# Variants of a minibinder against a bacterial peptidase M50 domain-containing protein

The target was a bacterial peptidase M50 domain-containing protein.

Target sequence: MINQWLKGIRKTASRIQLFLLLILSSPHAPADLSKTLTGGWISVGTLGMLLTHEAGHMGVAAAMGIDADIDDFTVVYPGKNLTPRQQLRIASAGFQTQWLLSEVAFKYLNDGEIARRSLAAGAIITHLGISATYLTFLKDHEDGDIMGIANALGRNKDLVAALVAFPALLDTWRLLGNPPTWVPSLSAASKGLMATWVWSW

Starting binder sequence: MSEIEKEELLKEAAEVIFEQRKEALANATSEFFIQFNSSFLAFFYFLKGDLEEEIERKKKEAAQ

Computed backbone of the complex, before any changes:
Amino acid sequence: MINQWLKGIRKTASRIQLFLLLILSSPHAPADLSKTLTGGWISVGTLGMLLTHEAGHMGVAAAMGIDADIDDFTVVYPGKNLTPRQQLRIASAGFQTQWLLSEVAFKYLNDGEIARRSLAAGAIITHLGISATYLTFLKDHEDGDIMGIANALGRNKDLVAALVAFPALLDTWRLLGNPPTWVPSLSAASKGLMATWVWSW
Amino acid sequence: MSEIEKEELLKEAAEVIFEQRKEALANATSEFFIQFNSSFLAFFYFLKGDLEEEIERKKKEAAQ
């Protein structure tokens, strides 16, 4: 009884040891696994940023008791009698939550284990991509965030796109060089000031 | 280890996302998704290039 148990444990241990030896003796297996895990964490960060952006719209609409839906990555409002303040707050909420997460991601990018830094890298790059997309092509989309903000404010869509993209332009500088210490501070401050202003308007 | 390592990670992130958006564009069925994914591809293509140039510049400076 006990001897059969010990034999079973040794047989299992030997198979595990052989498996680990085969993995560890491969010249590329540890490096390939590391790249796969890094790519996986980057992908989680990407999805997290995309979801955070859309969750911002839905969360703010829900907090206001407004029925909102997502159609083709745009938020739509059945029964569309939003006040300009409601429309401004909901339309900008995707960028507000995205900006908050981007500052958390910048902290994680510089410190911690490779998994956390990879997740942060995915989130930051996606934040830049969303912002660049709205600066160029999506600012003209009728159901897009920039048009929603511009219509609420009665302002030019190109001006709104430039304002929304401004922190991301500074964030690009944050990544590509040795920026002056005021660049991260100005980016974070612009995000905070615009978000605060939206809720005071 | 620091800045070059950070930029290498960010370049890898841009590469991963670029390949994801290529697949998403190939499967896109709406004009919005086509525009979104095309915009991402264009941006990440240029961002990768800029990161490569910055990394190479920093490596040259470190070698001096």

All structures and outcomes described here came from computation, and no affinity was measured.

## 1. Leu9Met + Ile17Leu

The replacements Leu9Met + Ile17Leu, both in binder helix 1, were computed to be strongly unfavorable, and the starting design remained the running best. Leu9 had rested against target Ile114, Arg117, Ser118 and Ala121, and Ile17 against target Ile125. The candidate could not be placed reliably on the target, so its contacts offered no explanation and neither replacement could be singled out.

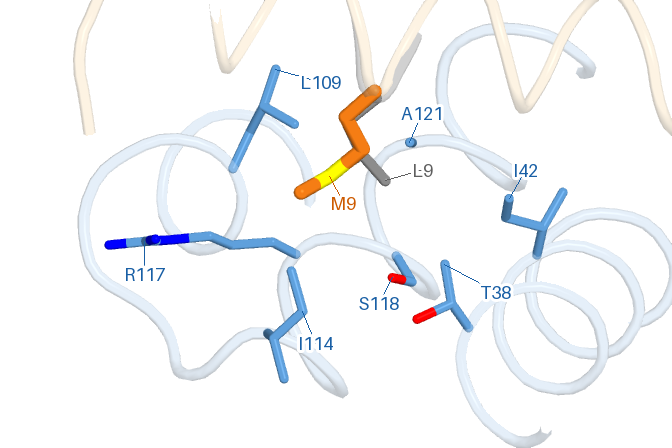
Leu9Met near target Ile114, Arg117, Ser118 and Ala121, with the old side chain in gray, the new one in orange and target residues in blue. These views use one predicted model apiece and draw its polar contacts as dashes; the text goes by what most predictions agree on, which may be fewer bonds.

## 2. Phe33Met

Phe33Met, in binder helix 2, came out ahead in the prediction and became the running best. Both side chains lay against the target loop residues Asp72 and Phe73. Elsewhere, binder Ile17, Phe36 and Phe40 gained contacts with target Thr46, Leu138 and Thr133, respectively. Flexible methionine may have accommodated the loop more easily than a rigid ring, letting both helices settle.

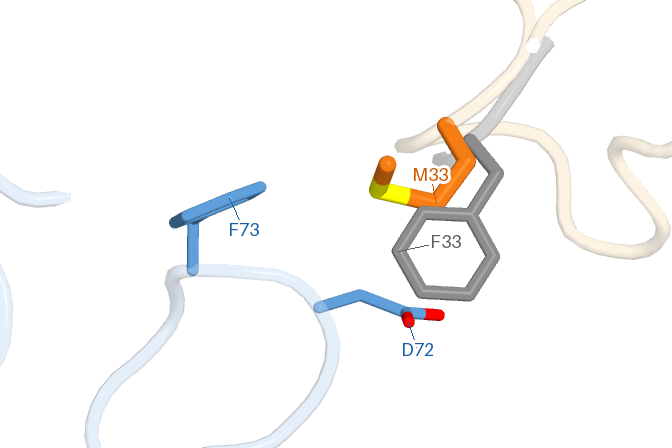
Phe33Met beside target Asp72 and Phe73.

## 3. Glu12Phe + Asp50Lys

The pair Glu12Phe + Asp50Lys was computed to be favorable and was carried forward. In helix 1, Glu12 had met only target Ile42, whereas phenylalanine spread across target Lys35, Thr38, Gly39 and Ile42. In helix 2, lysine kept the aspartate's contact with target Leu176. A ring covering the shallow helical surface around a glycine was a plausible source of the gain, although neither replacement was tested alone.

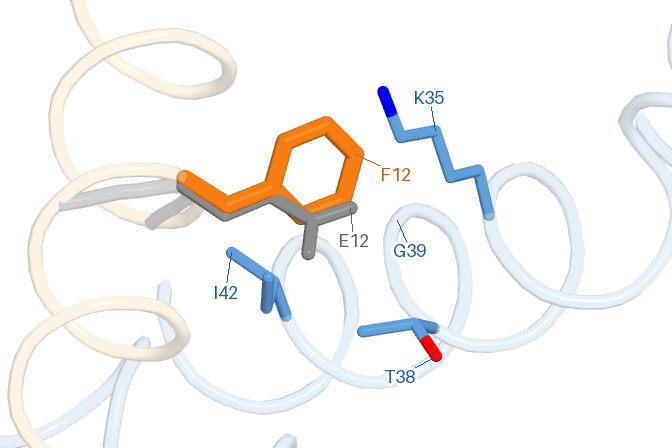
Glu12Phe with target Lys35, Thr38, Gly39 and Ile42.

## 4. Gln35Met + Ser39Thr

With Gln35Met + Ser39Thr in helix 2, the candidate came out behind the running best in the prediction and was dropped. Gln35 had only grazed target Phe137, Leu138 and His141, and methionine made fuller contact with Phe137. Ser39 had touched target Thr133 and Phe137, but threonine retained only Thr133. Its extra methyl group may have fitted poorly, though the effect could not be separated from that of Met35.

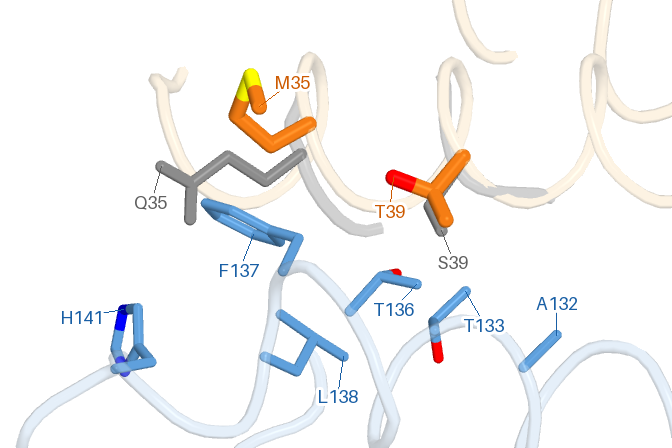
Gln35Met + Ser39Thr near target Thr133, Phe137, Leu138 and His141.

## 5. Leu9Trp + Lys50Val

Leu9Trp + Lys50Val came out far behind in the prediction and was discarded. Tryptophan met the same target residues as leucine, Arg117, Ser118 and Ala121, while valine gave up the lysine's steady contact with target Leu176. Despite gains elsewhere, binder Lys6 and Leu10 both lost target Leu109, and Leu10 also lost Ala121. The bulky indole may have displaced this end of helix 1, and short, branched valine may have added a cost in helix 2.

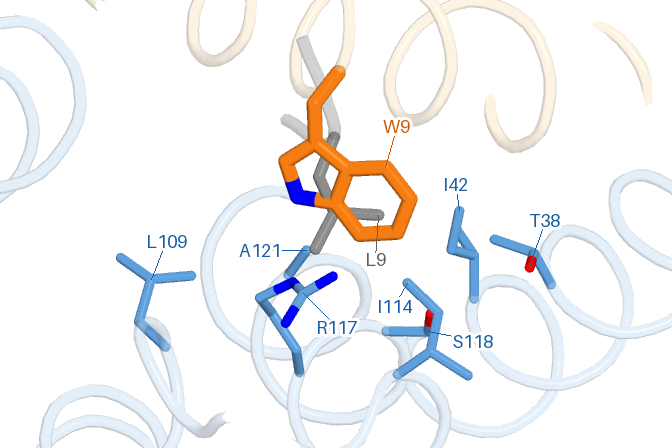
Leu9Trp near target Leu109, Arg117, Ser118 and Ala121.

## 6. Lys6Leu + Gln35Trp

The combination Lys6Leu + Gln35Trp was computed to be unfavorable and was not retained. In helix 1, Lys6 had leaned on target Leu109 and hydrogen-bonded to Asn110, and leucine preserved only the nonpolar contact. Trp35 engaged target Phe137 more fully than glutamine had. Either the lost bond or a larger hydrophobic residue at binder position 35, a feature shared with candidate 4, could have been responsible.

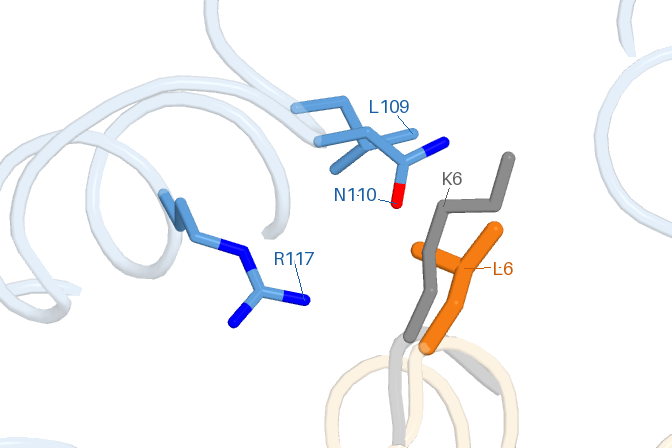
Lys6Leu with target Leu109, Asn110 and Arg117.

## 7. Phe46Trp

Phe46Trp, in helix 2, left the prediction essentially unchanged, so phenylalanine stayed. Phe46 had made no consistent contact with the target, whereas the larger tryptophan reached target Thr172. Binder Met1 also picked up target Arg117. These additions, apparently at the margins of the interface, brought no clear advantage.

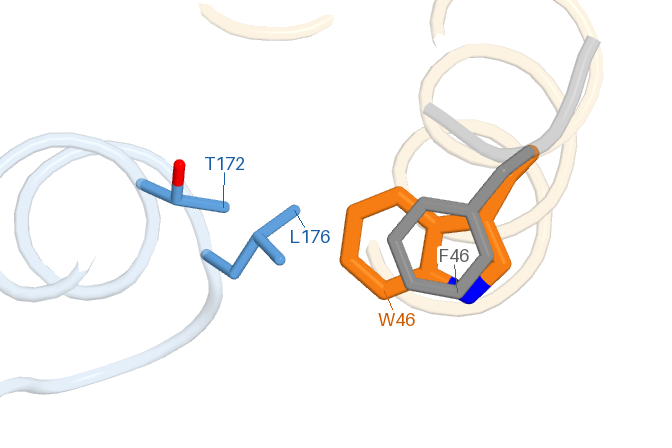
Phe46Trp beside target Thr172 and Leu176.

## 8. Glu7Leu + Phe18Ile

In helix 1, Glu7Leu + Phe18Ile was computed to be favorable, giving a new running best. Glu7 had hydrogen-bonded to the backbone of target Gly177, while leucine only brushed target Leu175. Neither residue at binder position 18 held a contact with the target. Binder Met1 and Ala13 gained target Arg117 and Ile125, respectively, but other interactions disappeared, including the bond from binder Lys6 to target Asn110. The contacts did not explain the improvement, though they suggested that neither hydrogen bond was essential.

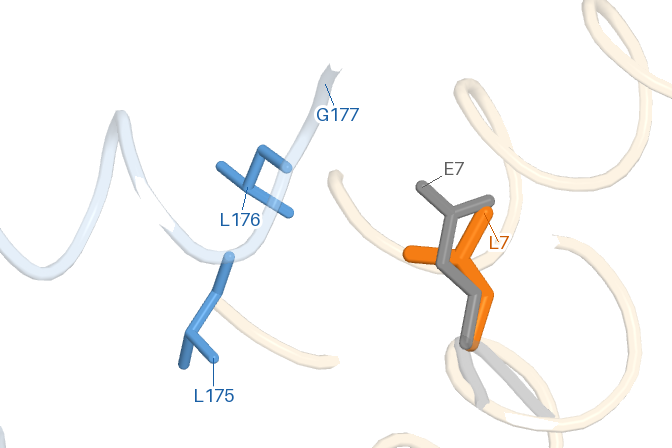
Glu7Leu near target Leu175, Leu176 and Gly177.

## 9. Ile17Leu

On its own, Ile17Leu came out about level with the running best in the prediction and was not adopted. Leucine kept the contact with target Ile125 and added Thr46, while binder Leu10 took over from Ala13 against Ile125. The site appeared to accept either isomer. This pointed to Leu9Met as the likelier liability in candidate 1, although the surrounding sequence had since changed.

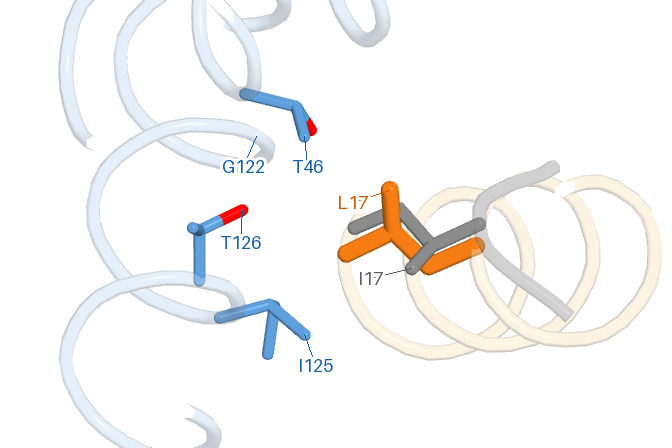
Ile17Leu with target Thr46, Gly122, Ile125 and Thr126.

## 10. Leu10Trp + Ala14Met

The helix 1 candidate Leu10Trp + Ala14Met was computed to be highly unfavorable and was set aside. Tryptophan retained the leucine's contacts with target Leu109, Ala121 and Leu175 and added Ile124 and Ile125. Methionine also pressed against Ile125, which alanine had scarcely reached. However, binder Lys6, Leu9 and Ala13 lost target Leu109, Ser118 and Ala121, respectively. Two enlarged side chains a helical turn apart may have wedged their neighbors away from the target.

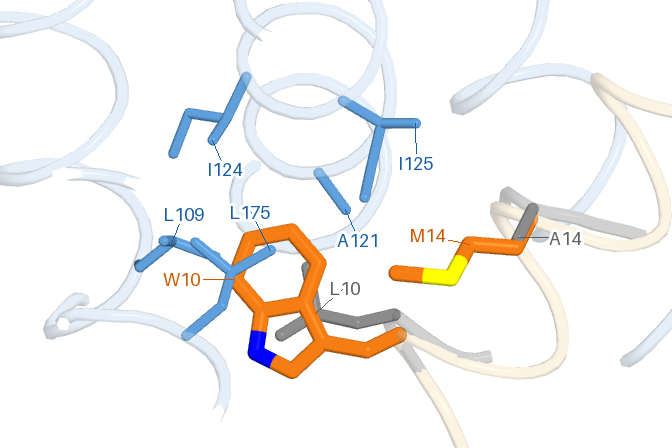
Leu10Trp + Ala14Met among target Leu109, Ala121, Ile124, Ile125 and Leu175.

## 11. Met1Leu + Phe32Arg

Met1Leu + Phe32Arg was computed to be roughly neutral, and the running best stood. At the binder's N terminus, leucine touched target Arg117 as methionine had. In helix 2, arginine kept target Asp72 and His141 but exchanged the ring's contacts with Phe73 and Leu138 for a hydrogen bond to Thr74 and a salt bridge with Asp143. The polar gains may simply have offset the lost hydrophobic packing.

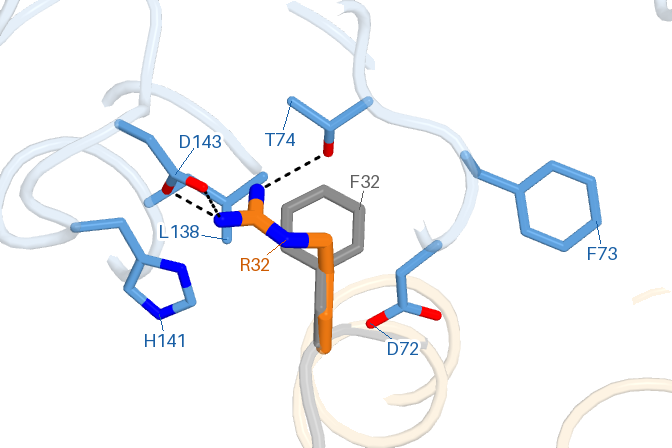
Phe32Arg with target Asp72, Phe73, Thr74, Leu138, His141 and Asp143.

## 12. Phe32Tyr + Phe40Tyr

The prediction hardly moved with Phe32Tyr + Phe40Tyr, and neither helix 2 replacement was kept. Tyr32 preserved the contacts with target Asp72, Phe73, Leu138 and His141. Tyr40 stayed on target Gly129 but lost Thr126 and Ile130. The added hydroxyl groups seemed tolerated together, without forming new hydrogen bonds to the target.

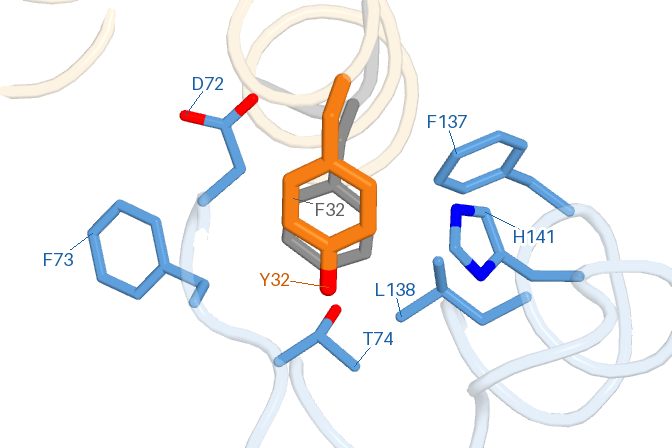
Phe32Tyr near target Asp72, Phe73, Leu138 and His141.

## 13. Phe12Ser + Phe43Tyr

The candidate bearing Phe12Ser + Phe43Tyr came out behind in the prediction and was dropped. Serine only skimmed target Ile42, leaving the rest of the ring's patch at Lys35, Thr38 and Gly39 uncovered. In helix 2, Tyr43 maintained the contacts with target Leu128, Gly129 and Ala132 and added a hydrogen bond to Thr172. Loss of the ring at binder position 12 was the likelier cause, consistent with candidate 3, but a cost from tyrosine could not be excluded.

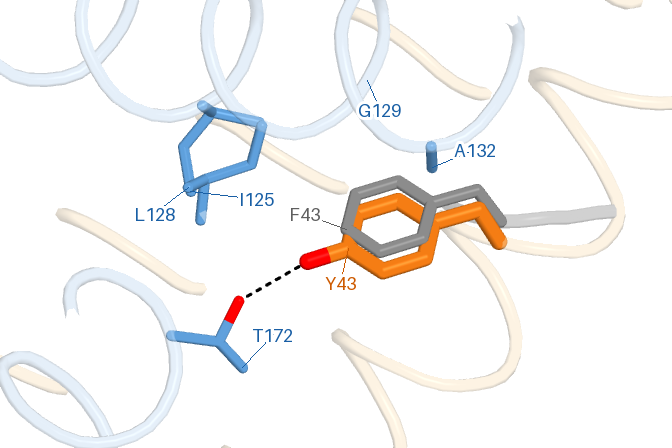
Phe43Tyr with target Leu128, Gly129, Ala132 and Thr172.

## 14. Phe43Leu

The single replacement Phe43Leu was computed to be unfavorable, so Phe43 remained. Its ring had spanned target Leu128, Gly129 and Ala132, whereas leucine reached only Ala132. Glycine and alanine leave a shallow recess on a helix, and a broad, flat ring probably filled it better than a smaller, branched side chain. A new hydrogen bond from binder Glu54 to the backbone of target Gly177 did not make up the difference.

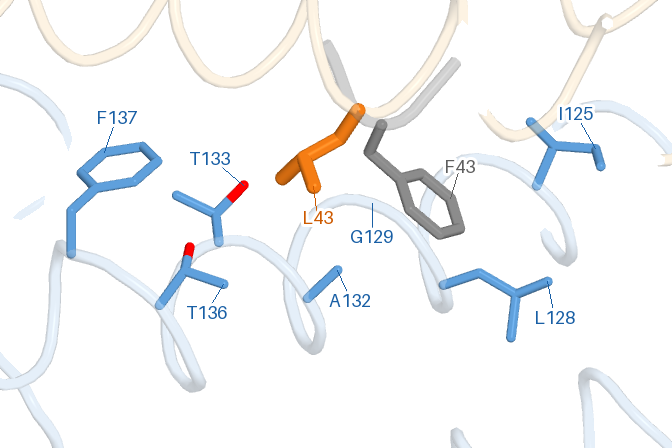
Phe43Leu beside target Leu128, Gly129 and Ala132.

## 15. Phe40Leu

Phe40Leu came out roughly even with the running best in the prediction and was not carried forward. Of the ring's target partners Thr126, Gly129 and Ile130, leucine kept only Gly129, while binder Ser39 regained target Phe137. Tyrosine had shown the same narrowed contact in candidate 12, suggesting that the full reach of Phe40 was dispensable.

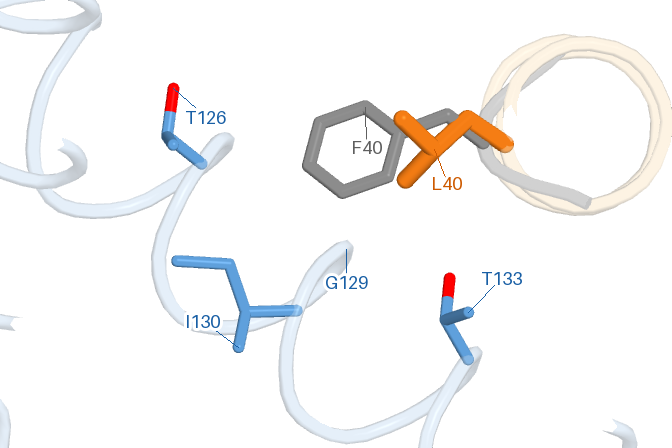
Phe40Leu near target Thr126, Gly129, Ile130 and Thr133.

## 16. Phe44Leu

Phe44Leu, also in helix 2, came out ahead in the prediction and became the running best. Phenylalanine had lain against target Ile125 and Gly129, while leucine made only glancing contact with Ile125. Binder Ile17, Phe32 and Ser39 gained target Ile42, Thr74 and Phe137, respectively, although binder Leu9 lost target Ala121 and binder Ala13 lost Ile125. The smaller side chain may have relieved crowding, since its own contacts did not account for the gain.

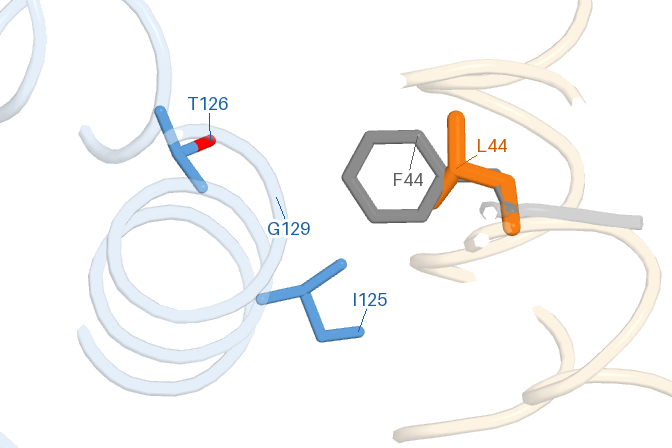
Phe44Leu with target Ile125, Thr126 and Gly129.

## 17. Glu54Gln

Glu54Gln, late in helix 2, was computed to make little difference, and glutamate was retained. Both side chains rested on target Leu176, and glutamine, whose amide can donate a hydrogen bond, also bonded to that residue's backbone. Competition from water could explain why the bond counted for little.

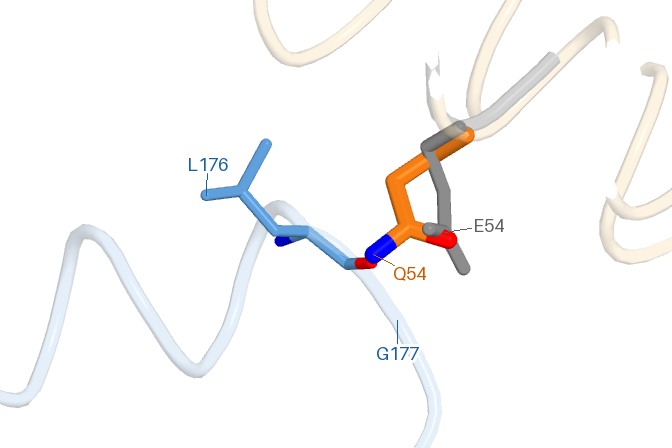
Glu54Gln beside target Leu176 and Gly177.

## 18. Ser30Arg + Lys50Leu

Ser30Arg + Lys50Leu came out on a par with the running best in the prediction and did not displace it. In the binder's connecting loop, the serine's hydrogen bond to target Asp72 gave way to salt bridges from arginine to Asp71 and Asp72. Leu50 kept the contact with target Leu176, while binder Phe12 lost target Gly39. Arginine complemented the acidic patch, but the cost of desolvating and ordering it may have cancelled the benefit.

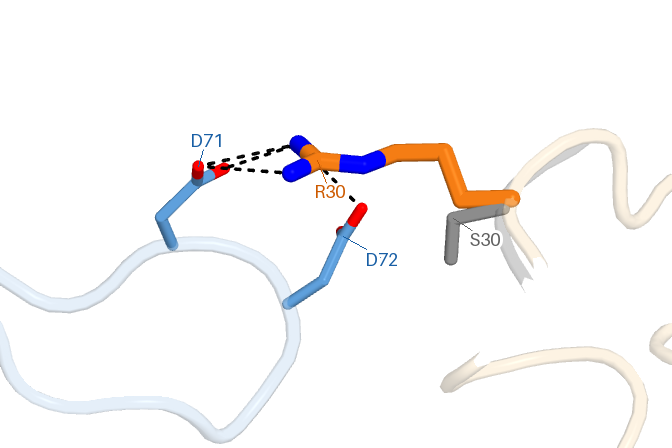
Ser30Arg near target Asp71 and Asp72.

## Final design

The best design overall was candidate 16, which came out far ahead of the start in the prediction and carried Glu7Leu + Glu12Phe + Phe18Ile + Phe33Met + Phe44Leu + Asp50Lys.

Final binder sequence: MSEIEKLELLKFAAEVIIEQRKEALANATSEFMIQFNSSFLAFLYFLKGKLEEEIERKKKEAAQ

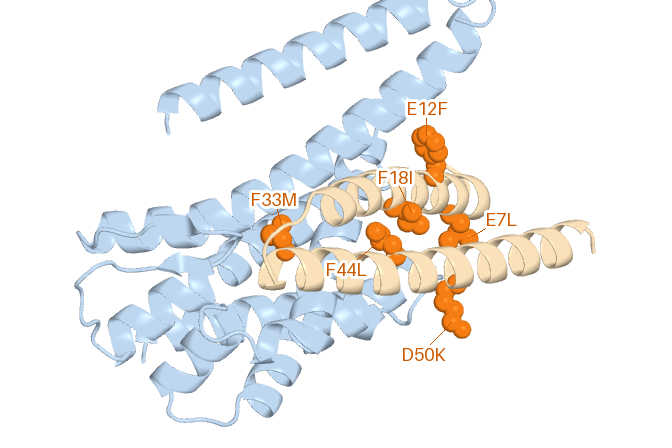
The whole final complex, with the target in pale blue, the binder in pale orange and side chains that differ from the start as orange spheres.

## What the predictions favored

The predictions favored a largely hydrophobic face spread over two helices, and the final interface was modelled with confidence. In binder helix 1, they favored an aromatic ring at position 12 over target Thr38, Gly39 and Ile42, and leucines at positions 9 and 10 against the patch around target Leu109, Arg117 and Ala121. These preferences were inferred from paired replacements. Binder Ala13, Val16 and Ile17 completed the packing around target Ile42, and binder Gln20 hydrogen-bonded to target Ser43.

In helix 2, single replacements supported flexible methionine at position 33 against target Asp72 and Phe73, phenylalanine at 43 over target Leu128, Gly129 and Ala132, and the smaller leucine at 44. Binder Phe32, Phe36, Ser39 and Phe40 lined the adjoining surface, with positions 32 and 40 accepting other side chains. Binder Leu47 met target Ile125, and binder Lys50, Leu51 and Glu54 gathered around target Leu176.

The predictions argued against shrinking the ring at binder position 43. From paired replacements, they also cautioned against serine at 12, methionine or tryptophan at 9, added bulk at 10 and 14 together, and large hydrophobic residues at 35. New hydrogen bonds and salt bridges brought no clear computed advantage, so matching side-chain size and shape to the target surface appeared to matter more than adding interactions.